# A nanobody against PRTRC system protein C, edit by edit

The surface that our nanobody covered lay along a helix of PRTRC system protein C, from Betaproteobacteria, and extended onto a neighboring strand and the loop between them. The helix offered aromatic rings beside small polar side chains, while the strand offered backbone groups for hydrogen bonding.

Here is the target: MKTETLIREFRYNGAKLADPSPTFSLQQVRDFYGNTYPEIVNAEIEGPEVAGNRNVYTFRRAVGTKG

And here is the starting nanobody: QVQLVETGGGLVQPGGSLRLSCTASGYTLDNYQDNWVRQAPGKGLEWLSGIGSRNGTIEYVDSVKGRFTISRDNAKNTLYLQMNSLQPDDTAVYFCARIEESPSRKSTSVYWGQGTQVTVSS

This is the structural model for those sequences.
Amino acid sequence: MKTETLIREFRYNGAKLADPSPTFSLQQVRDFYGNTYPEIVNAEIEGPEVAGNRNVYTFRRAVGTKG
Amino acid sequence: QVQLVETGGGLVQPGGSLRLSCTASGYTLDNYQDNWVRQAPGKGLEWLSGIGSRNGTIEYVDSVKGRFTISRDNAKNTLYLQMNSLQPDDTAVYFCARIEESPSRKSTSVYWGQGTQVTVSS
């Protein structure tokens, strides 16, 4: 049984990212997408925000971080 | 929509080699990333390597660099993992996984194979 009762949902740049596995940590999910979205590896992880039956996490590029 | 099937696992001695295959069937989009991931007994999933469909960009986790090689045969729609210098701590179920992008839906999908067991034991 998982420690969370809600389905995880991930967002990046306005796209909904599928959860690759419920056993991945948030950082593992972010890193998993690193070949598809190279800049995601530097994103901050925001959330969760509860929306219905979902915990919504957003990967957001850090404000003011350049290069 | 896409189905992935891994083959090539088995029992091998320390120092040995295996080549895993992952054959994709069903509908295939042009923009995807294929991955190898493993799960050792009692541990979580560990991403190992990925290869992109468009430019063939390849990445490896540090622990397998120089020992494992990812490749793809587009004509056979098959992903490979050549594993050399295998050690007991490489024992795991090895999965392939595909990330597909849907630009029109602004979303991704992830598809998993069922896994193939690799056991490294003297």

We number residues sequentially along each chain, not by an antibody scheme. Every structure and change in binding that follows was predicted by computation, and none was observed experimentally.

At the start, the target's Phe32 was surrounded by the binder's Asn35, Val37, Trp47, Ala97, Ile99 and Val110. The binder's CDR1 loop reached the target's Asn35 and Thr36, and its CDR3 loop ran along the target's strand at Lys16. Notice that each chain had an Asn35 of its own. Every trial was built on, and compared with, the best design so far, which we will call the reference.

## CDR3 and the face of the helix

Trial 1 was E101V/V110L, and it was predicted to be deleterious. In CDR3, Glu101 had rested against the target's Thr36 and Tyr37 and hydrogen-bonded to the tyrosine, while Val110 had met the target's Ala18, Pro20 and Phe32. The variant could not be placed reliably on the target, so we could not tell whether the lost bond or the longer leucine mattered more.

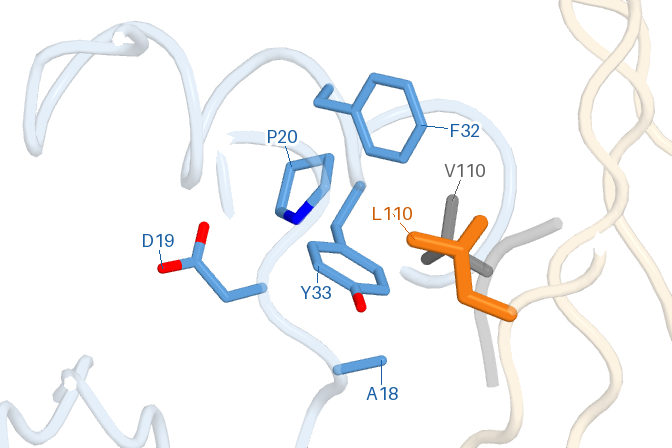
The V110L edit beside the target's Ala18, Pro20 and Phe32, with the old side chain gray, the new one orange and target residues blue. Dashes in these pictures mark polar contacts in a single prediction; the text goes by what most predictions agree on, which may be fewer bonds.

Trial 2, K106P/V110M, was predicted to destabilize the complex greatly, and left the binding geometry uncertain. The binder's Lys106 had shared a backbone hydrogen bond with the target's Lys16. Proline has no amide hydrogen and restricts the backbone, so it may have disturbed that pairing. Methionine may also have been too long for the space Val110 filled.

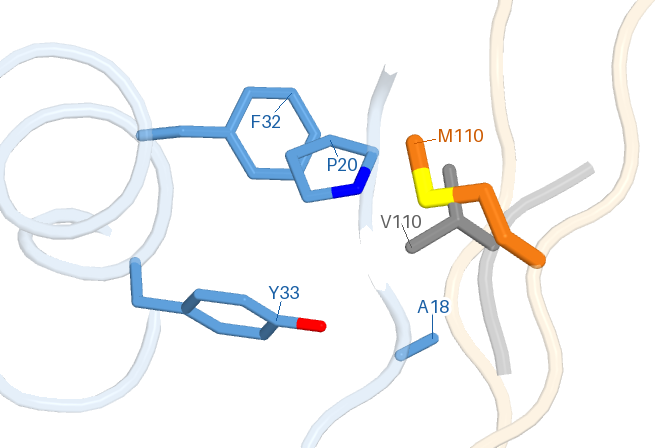
The V110M edit with the target's Ala18, Pro20, Phe32 and Tyr33.

In trial 3, the single edit N35Y made the modelled interaction much weaker. The binder's Asn35, in CDR1, had sat directly against the target's Phe32. With tyrosine there, no dependable arrangement emerged, plausibly because a second ring took up room that the target's ring needed.

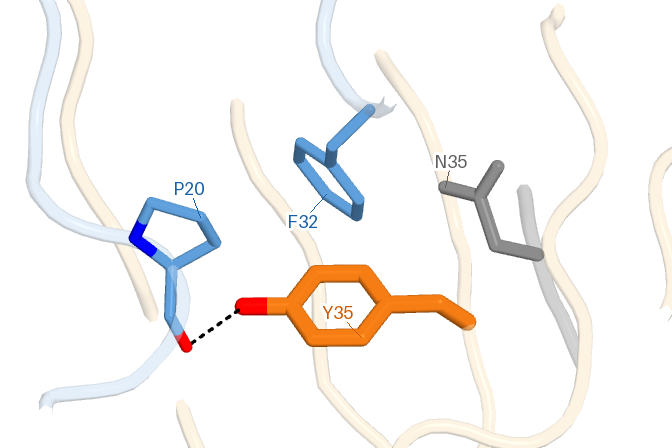
The binder's N35Y edit with the target's Pro20 and Phe32.

Trial 4, Q33E/V110L, was computed to be strongly unfavorable. The binder's Gln33 had leaned on the target's Asn35 and hydrogen-bonded to both the backbone and side chain of its Thr36. Glutamate has nearly the same shape but cannot donate to a backbone carbonyl. That may have contributed, although the leucine came along too and the new contacts were unresolved. The starting design remained the reference.

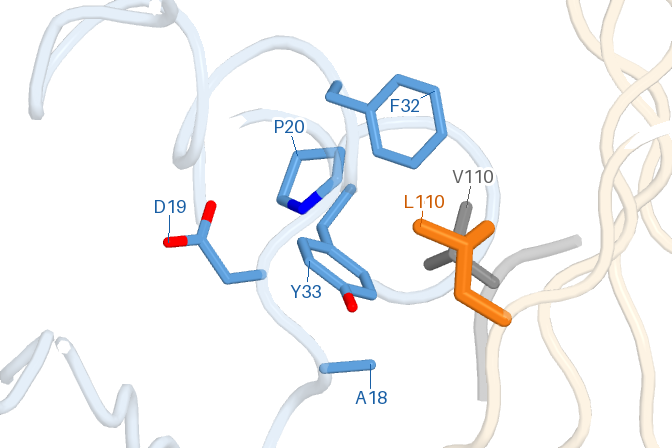
The V110L edit among the target's Ala18, Asp19, Pro20, Phe32 and Tyr33.

## The end of the helix and its aromatic neighbors

Trial 5, G52Y/E101V, was predicted to be beneficial. Gly52, in CDR2, had made no lasting contact, whereas the tyrosine lay against the target's Asn35 and Thr36. The binder's Val101 gave up the hydrogen bond to the target's Tyr37 and only grazed that residue and Thr36. The new aromatic packing seemed the likelier source of the gain, though neither edit was tested alone. Both were carried into the new reference.

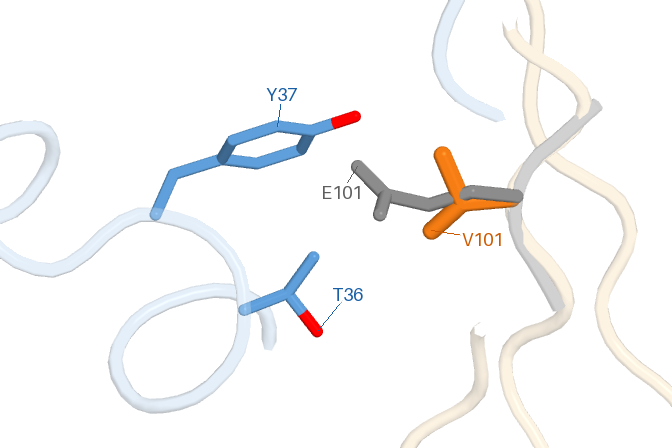
The E101V edit beside the target's Thr36 and Tyr37.

With Q33Y/I99K in trial 6, the modelled interaction became far weaker. In the reference, the binder's Gln33 hydrogen-bonded to the target's Thr36 and to the backbone of its Phe32, and the binder's Ile99 covered the target's Phe32 and Tyr33. The variant had no trustworthy placement. Tyrosine probably could not reproduce the amide's bonds, and lysine would have brought a charge into a hydrophobic patch.

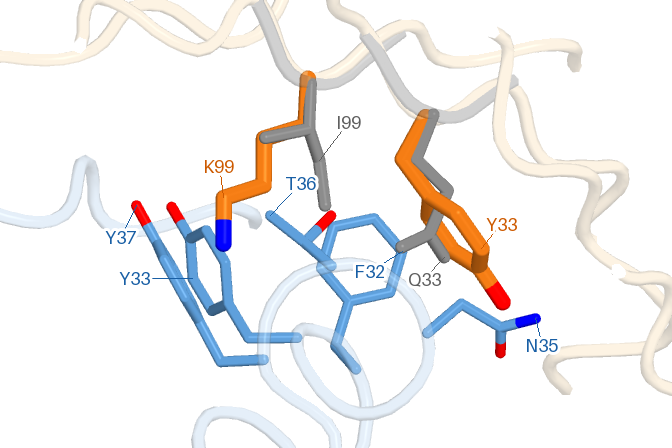
The Q33Y/I99K variant laid onto the earlier design's pose, with the target's Phe32, Tyr33, Asn35, Thr36 and Tyr37.

Trial 7, N35I/A97F, was predicted to be severely deleterious. Both binder positions had faced the target's Phe32, Asn35 closely and Ala97 only lightly. A light contact can look like room for a larger residue, but these hydrophobic replacements gave no convincing complex, perhaps because together they crowded out the ring.

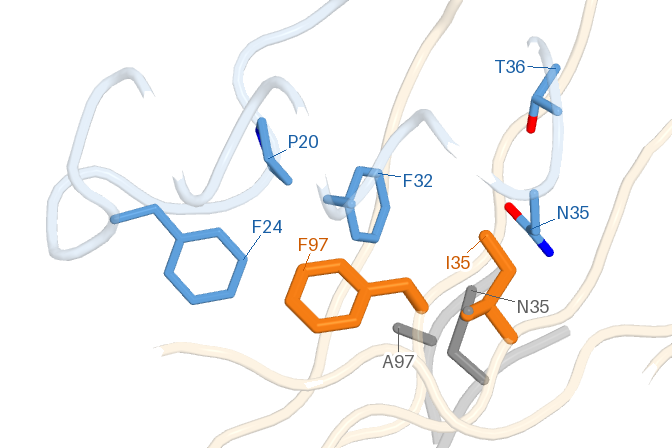
The binder's N35I/A97F edits with the target's Pro20, Phe24, Phe32, Asn35 and Thr36.

Trial 8 was I58V/V101A, which was computed to be highly unfavorable. The binder's Ile58 had merely brushed the target's Asn35, as Val101 had brushed the target's Thr36 and Tyr37. Yet shortening both left the binding mode undefined. Such marginal contacts did not explain so large an effect.

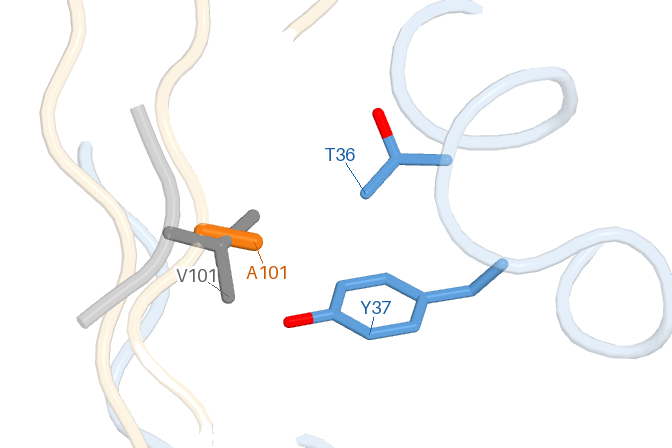
The V101A edit next to the target's Thr36 and Tyr37.

## The aromatic patch and its edges

Trial 9, I99L/S107D, was predicted to destabilize the complex. The binder's Leu99 still lay on the target's Phe32 and Tyr33, and Asp107 still met the target's Lys16, so the contacts offered no clear cause. Leucine may have fitted the rings less well than isoleucine. You might expect an aspartate near a lysine to help, but any such attraction was not enough here.

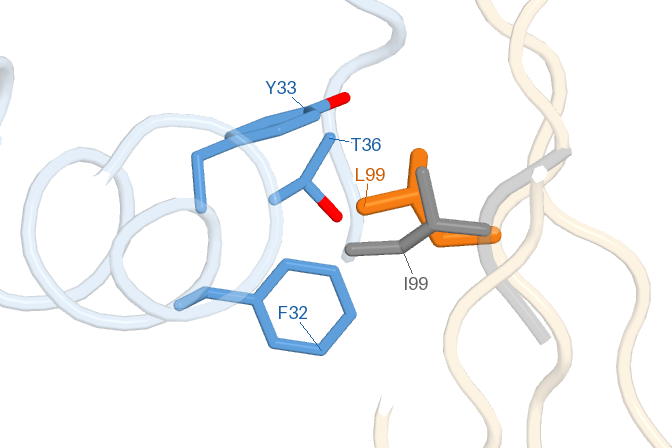
The I99L edit with the target's Phe32, Tyr33 and Thr36.

In trial 10, G50I/I99L weakened the modelled interaction sharply. Gly50, in CDR2, had been just within reach of the target's Asn35, and the variant could no longer be positioned with confidence. Because Leu99 had kept its aromatic contacts in trial 9, suspicion fell more on the branched side chain at binder position 50.

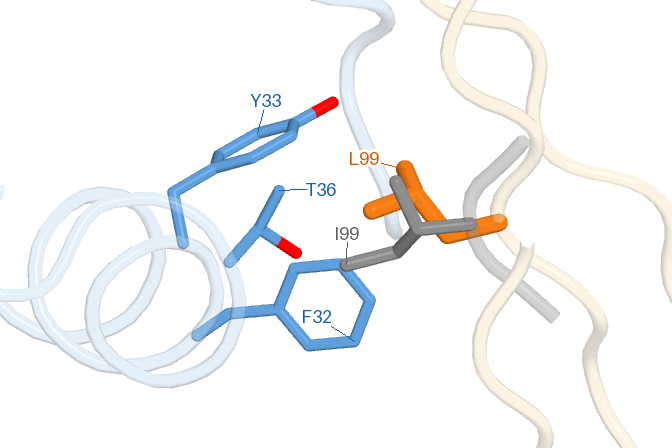
The I99L edit, shown against the target's Phe32, Tyr33 and Thr36.

Trial 11, V101Y/S107Q, was computed to be unfavorable. The binder's Tyr101 settled against the target's Ala15, in place of valine's faint contact with Thr36 and Tyr37. The binder's Gln107 stayed on the target's Lys16, as serine had. Gaining a contact therefore did not guarantee a better design, and the source of the loss was unclear.

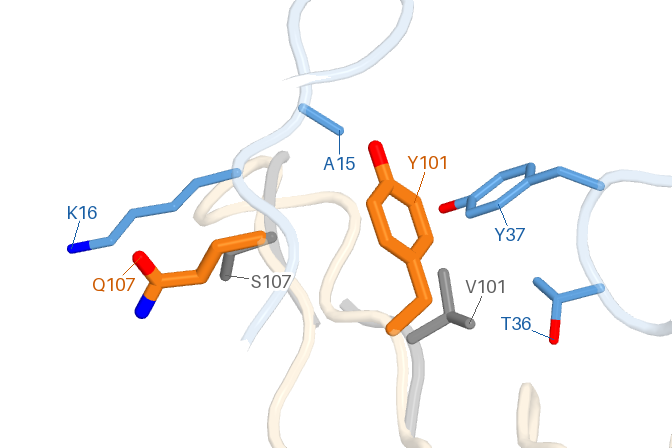
The V101Y/S107Q edits with the target's Ala15, Lys16, Thr36 and Tyr37.

Trial 12 brought I99L/V110Y, predicted to be strongly deleterious. In the reference, the binder's Val110 rested on the target's Pro20, and Ile99 on the aromatic patch. No reliable complex was obtained, but an oversized tyrosine would fit the pattern that every variant enlarging position 110 fared worse, albeit always alongside another edit. The trial 5 design stayed the reference.

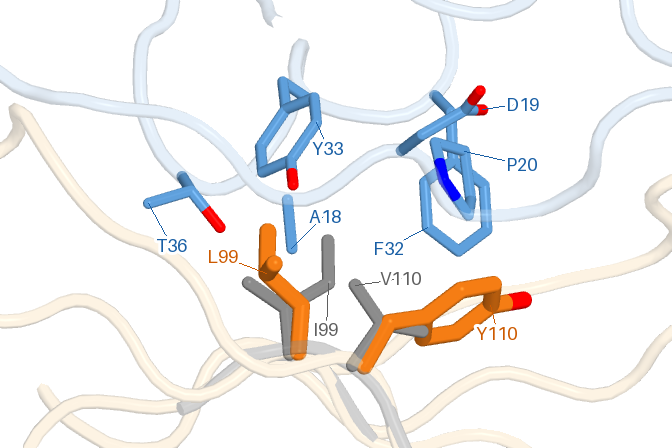
The I99L/V110Y variant laid onto the earlier design's pose, with the target's Ala18, Pro20, Phe32 and Tyr33.

## CDR3 along the strand

Trial 13 was R105G, and it was predicted to stabilize the complex greatly. The binder's Arg105 had had no consistent partner on the target, and glycine came only into glancing contact with the target's Ala15. Farther away, the binder's framework Trp112 gained packing against the target's Phe24.

Why might removing a side chain do so much? Glycine allows backbone angles that other residues resist, and may have let CDR3 settle more easily along the strand. Losing a positive charge in the vicinity of the target's Lys16 might also have helped. Those reasons were inferences, but the gain belonged to this edit alone, and it joined the reference.

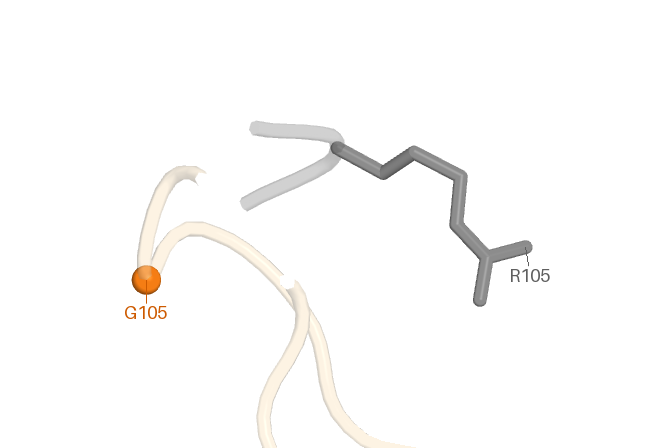
The R105G edit, with the old binder laid onto the new pose and no target residue close enough to be drawn.

Trial 14, T108W, made the modelled interaction much weaker. The binder's Thr108 had paired its backbone with the target's Lys16, nestled against Leu17 and Tyr33, and hydrogen-bonded to Tyr33 and the backbone of Ala18. Threonine, with a hydroxyl and a methyl on a short side chain, suited this junction of strand and helix. Tryptophan lacks the hydroxyl and was probably far too large, and the variant found no well-defined position.

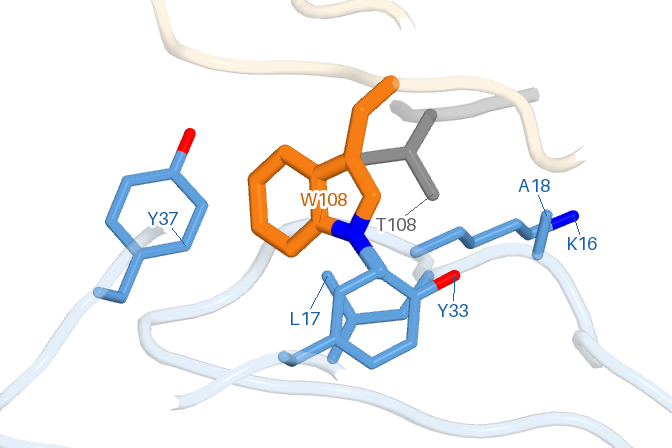
The T108W edit among the target's Lys16, Leu17, Ala18, Tyr33 and Tyr37.

## CDR1 and CDR2 around the target's Asn35

In trial 15, G50L was computed to be very unfavorable. By now the backbone of the binder's Gly50 was hydrogen-bonded to the target's Asn35. Leucine left the complex without a credible geometry, presumably by obstructing that close approach. As a lone edit, it supported our suspicion about isoleucine in trial 10.

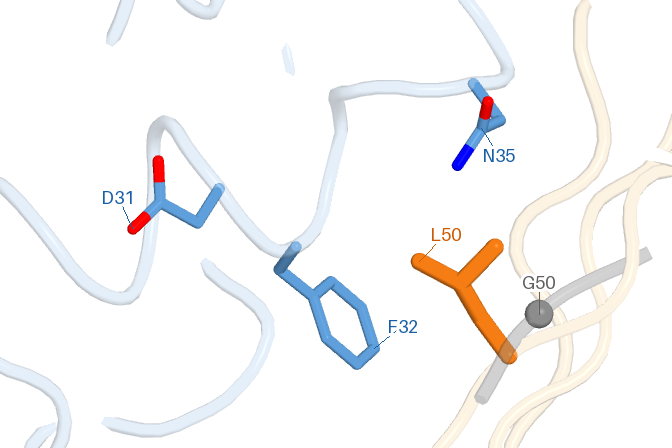
The G50L edit with the target's Asp31, Phe32 and Asn35.

Trial 16, Q33F/I99L, was predicted to destabilize the complex severely. In this reference, the binder's Gln33 hydrogen-bonded to the target's backbone at Phe32, Asn35 and Thr36, and to the Thr36 side chain. A phenyl ring could make none of those bonds. That was a likely cause, although the variant's contacts were uncertain and Leu99 may have added to the cost.

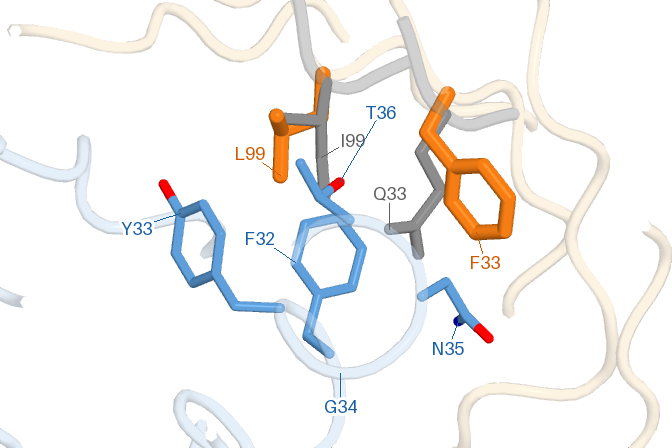
The Q33F/I99L edits with the target's Phe32, Tyr33, Gly34, Asn35 and Thr36.

With G50S/E59K in trial 17, the modelled interaction got stronger. The binder's Ser50 hydrogen-bonded to the target's Asn35 through its side chain, where glycine had used its backbone. The binder's Lys59 lay against that same asparagine, as glutamate had, and its Thr57 gained packing there. Serine was apparently small and polar enough for a site that had suited neither leucine nor isoleucine, though its share could not be separated from the charge reversal at position 59. Both edits were kept.

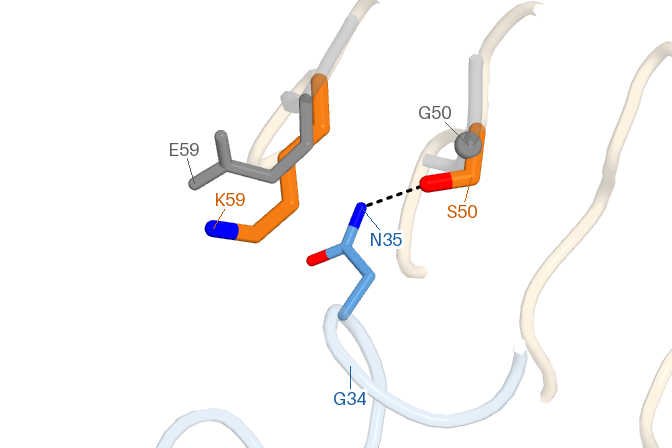
The G50S/E59K edits beside the target's Gly34 and Asn35.

## The whole interface

The best design overall came from trial 17 and carried G50S/G52Y/E59K/E101V/R105G. It was predicted to bind far better than the start, with a confidently modelled interface.

Its sequence was: QVQLVETGGGLVQPGGSLRLSCTASGYTLDNYQDNWVRQAPGKGLEWLSSIYSRNGTIKYVDSVKGRFTISRDNAKNTLYLQMNSLQPDDTAVYFCARIEVSPSGKSTSVYWGQGTQVTVSS

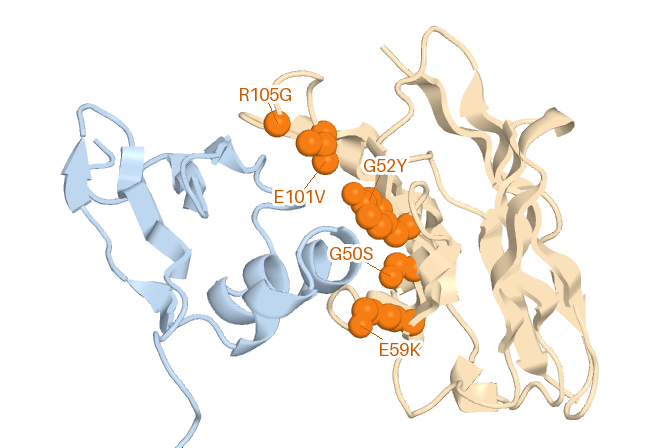
The whole final complex, with the target pale blue, the binder pale orange and the side chains that differ from the start as orange spheres.

So what did this target want from a binder? Around the target's Phe32 and Tyr33, the predictions favored a close fit from the binder's Asn35, Trp47 and hydrophobic Ile99. Over the target's Pro20 and Phe24, they favored nonpolar cover from a compact Val110 and the framework's Leu45 and Trp112. Along the strand, they favored backbone pairing through the binder's Lys106 and Thr108, with threonine's small hydroxyl-bearing side chain retained and glycine at position 105.

At the target's Asn35 and Thr36, the preferred arrangement was a hydrogen-bonding glutamine at binder position 33, a small serine at 50 and an aromatic tyrosine at 52, with Thr57 and Lys59 alongside. The edits at 50, 52, 59 and 101 were favored only as members of pairs.

The predictions argued most directly against bulky side chains at binder positions 35, 50 and 108, where single edits isolated the cost. With less certainty, they disfavored replacing Gln33 or Ile99, enlarging Ala97 or Val110, and putting proline at 106. Overall, they favored leaving the snug center intact while adding contacts at the end of the helix and allowing flexibility beside the strand.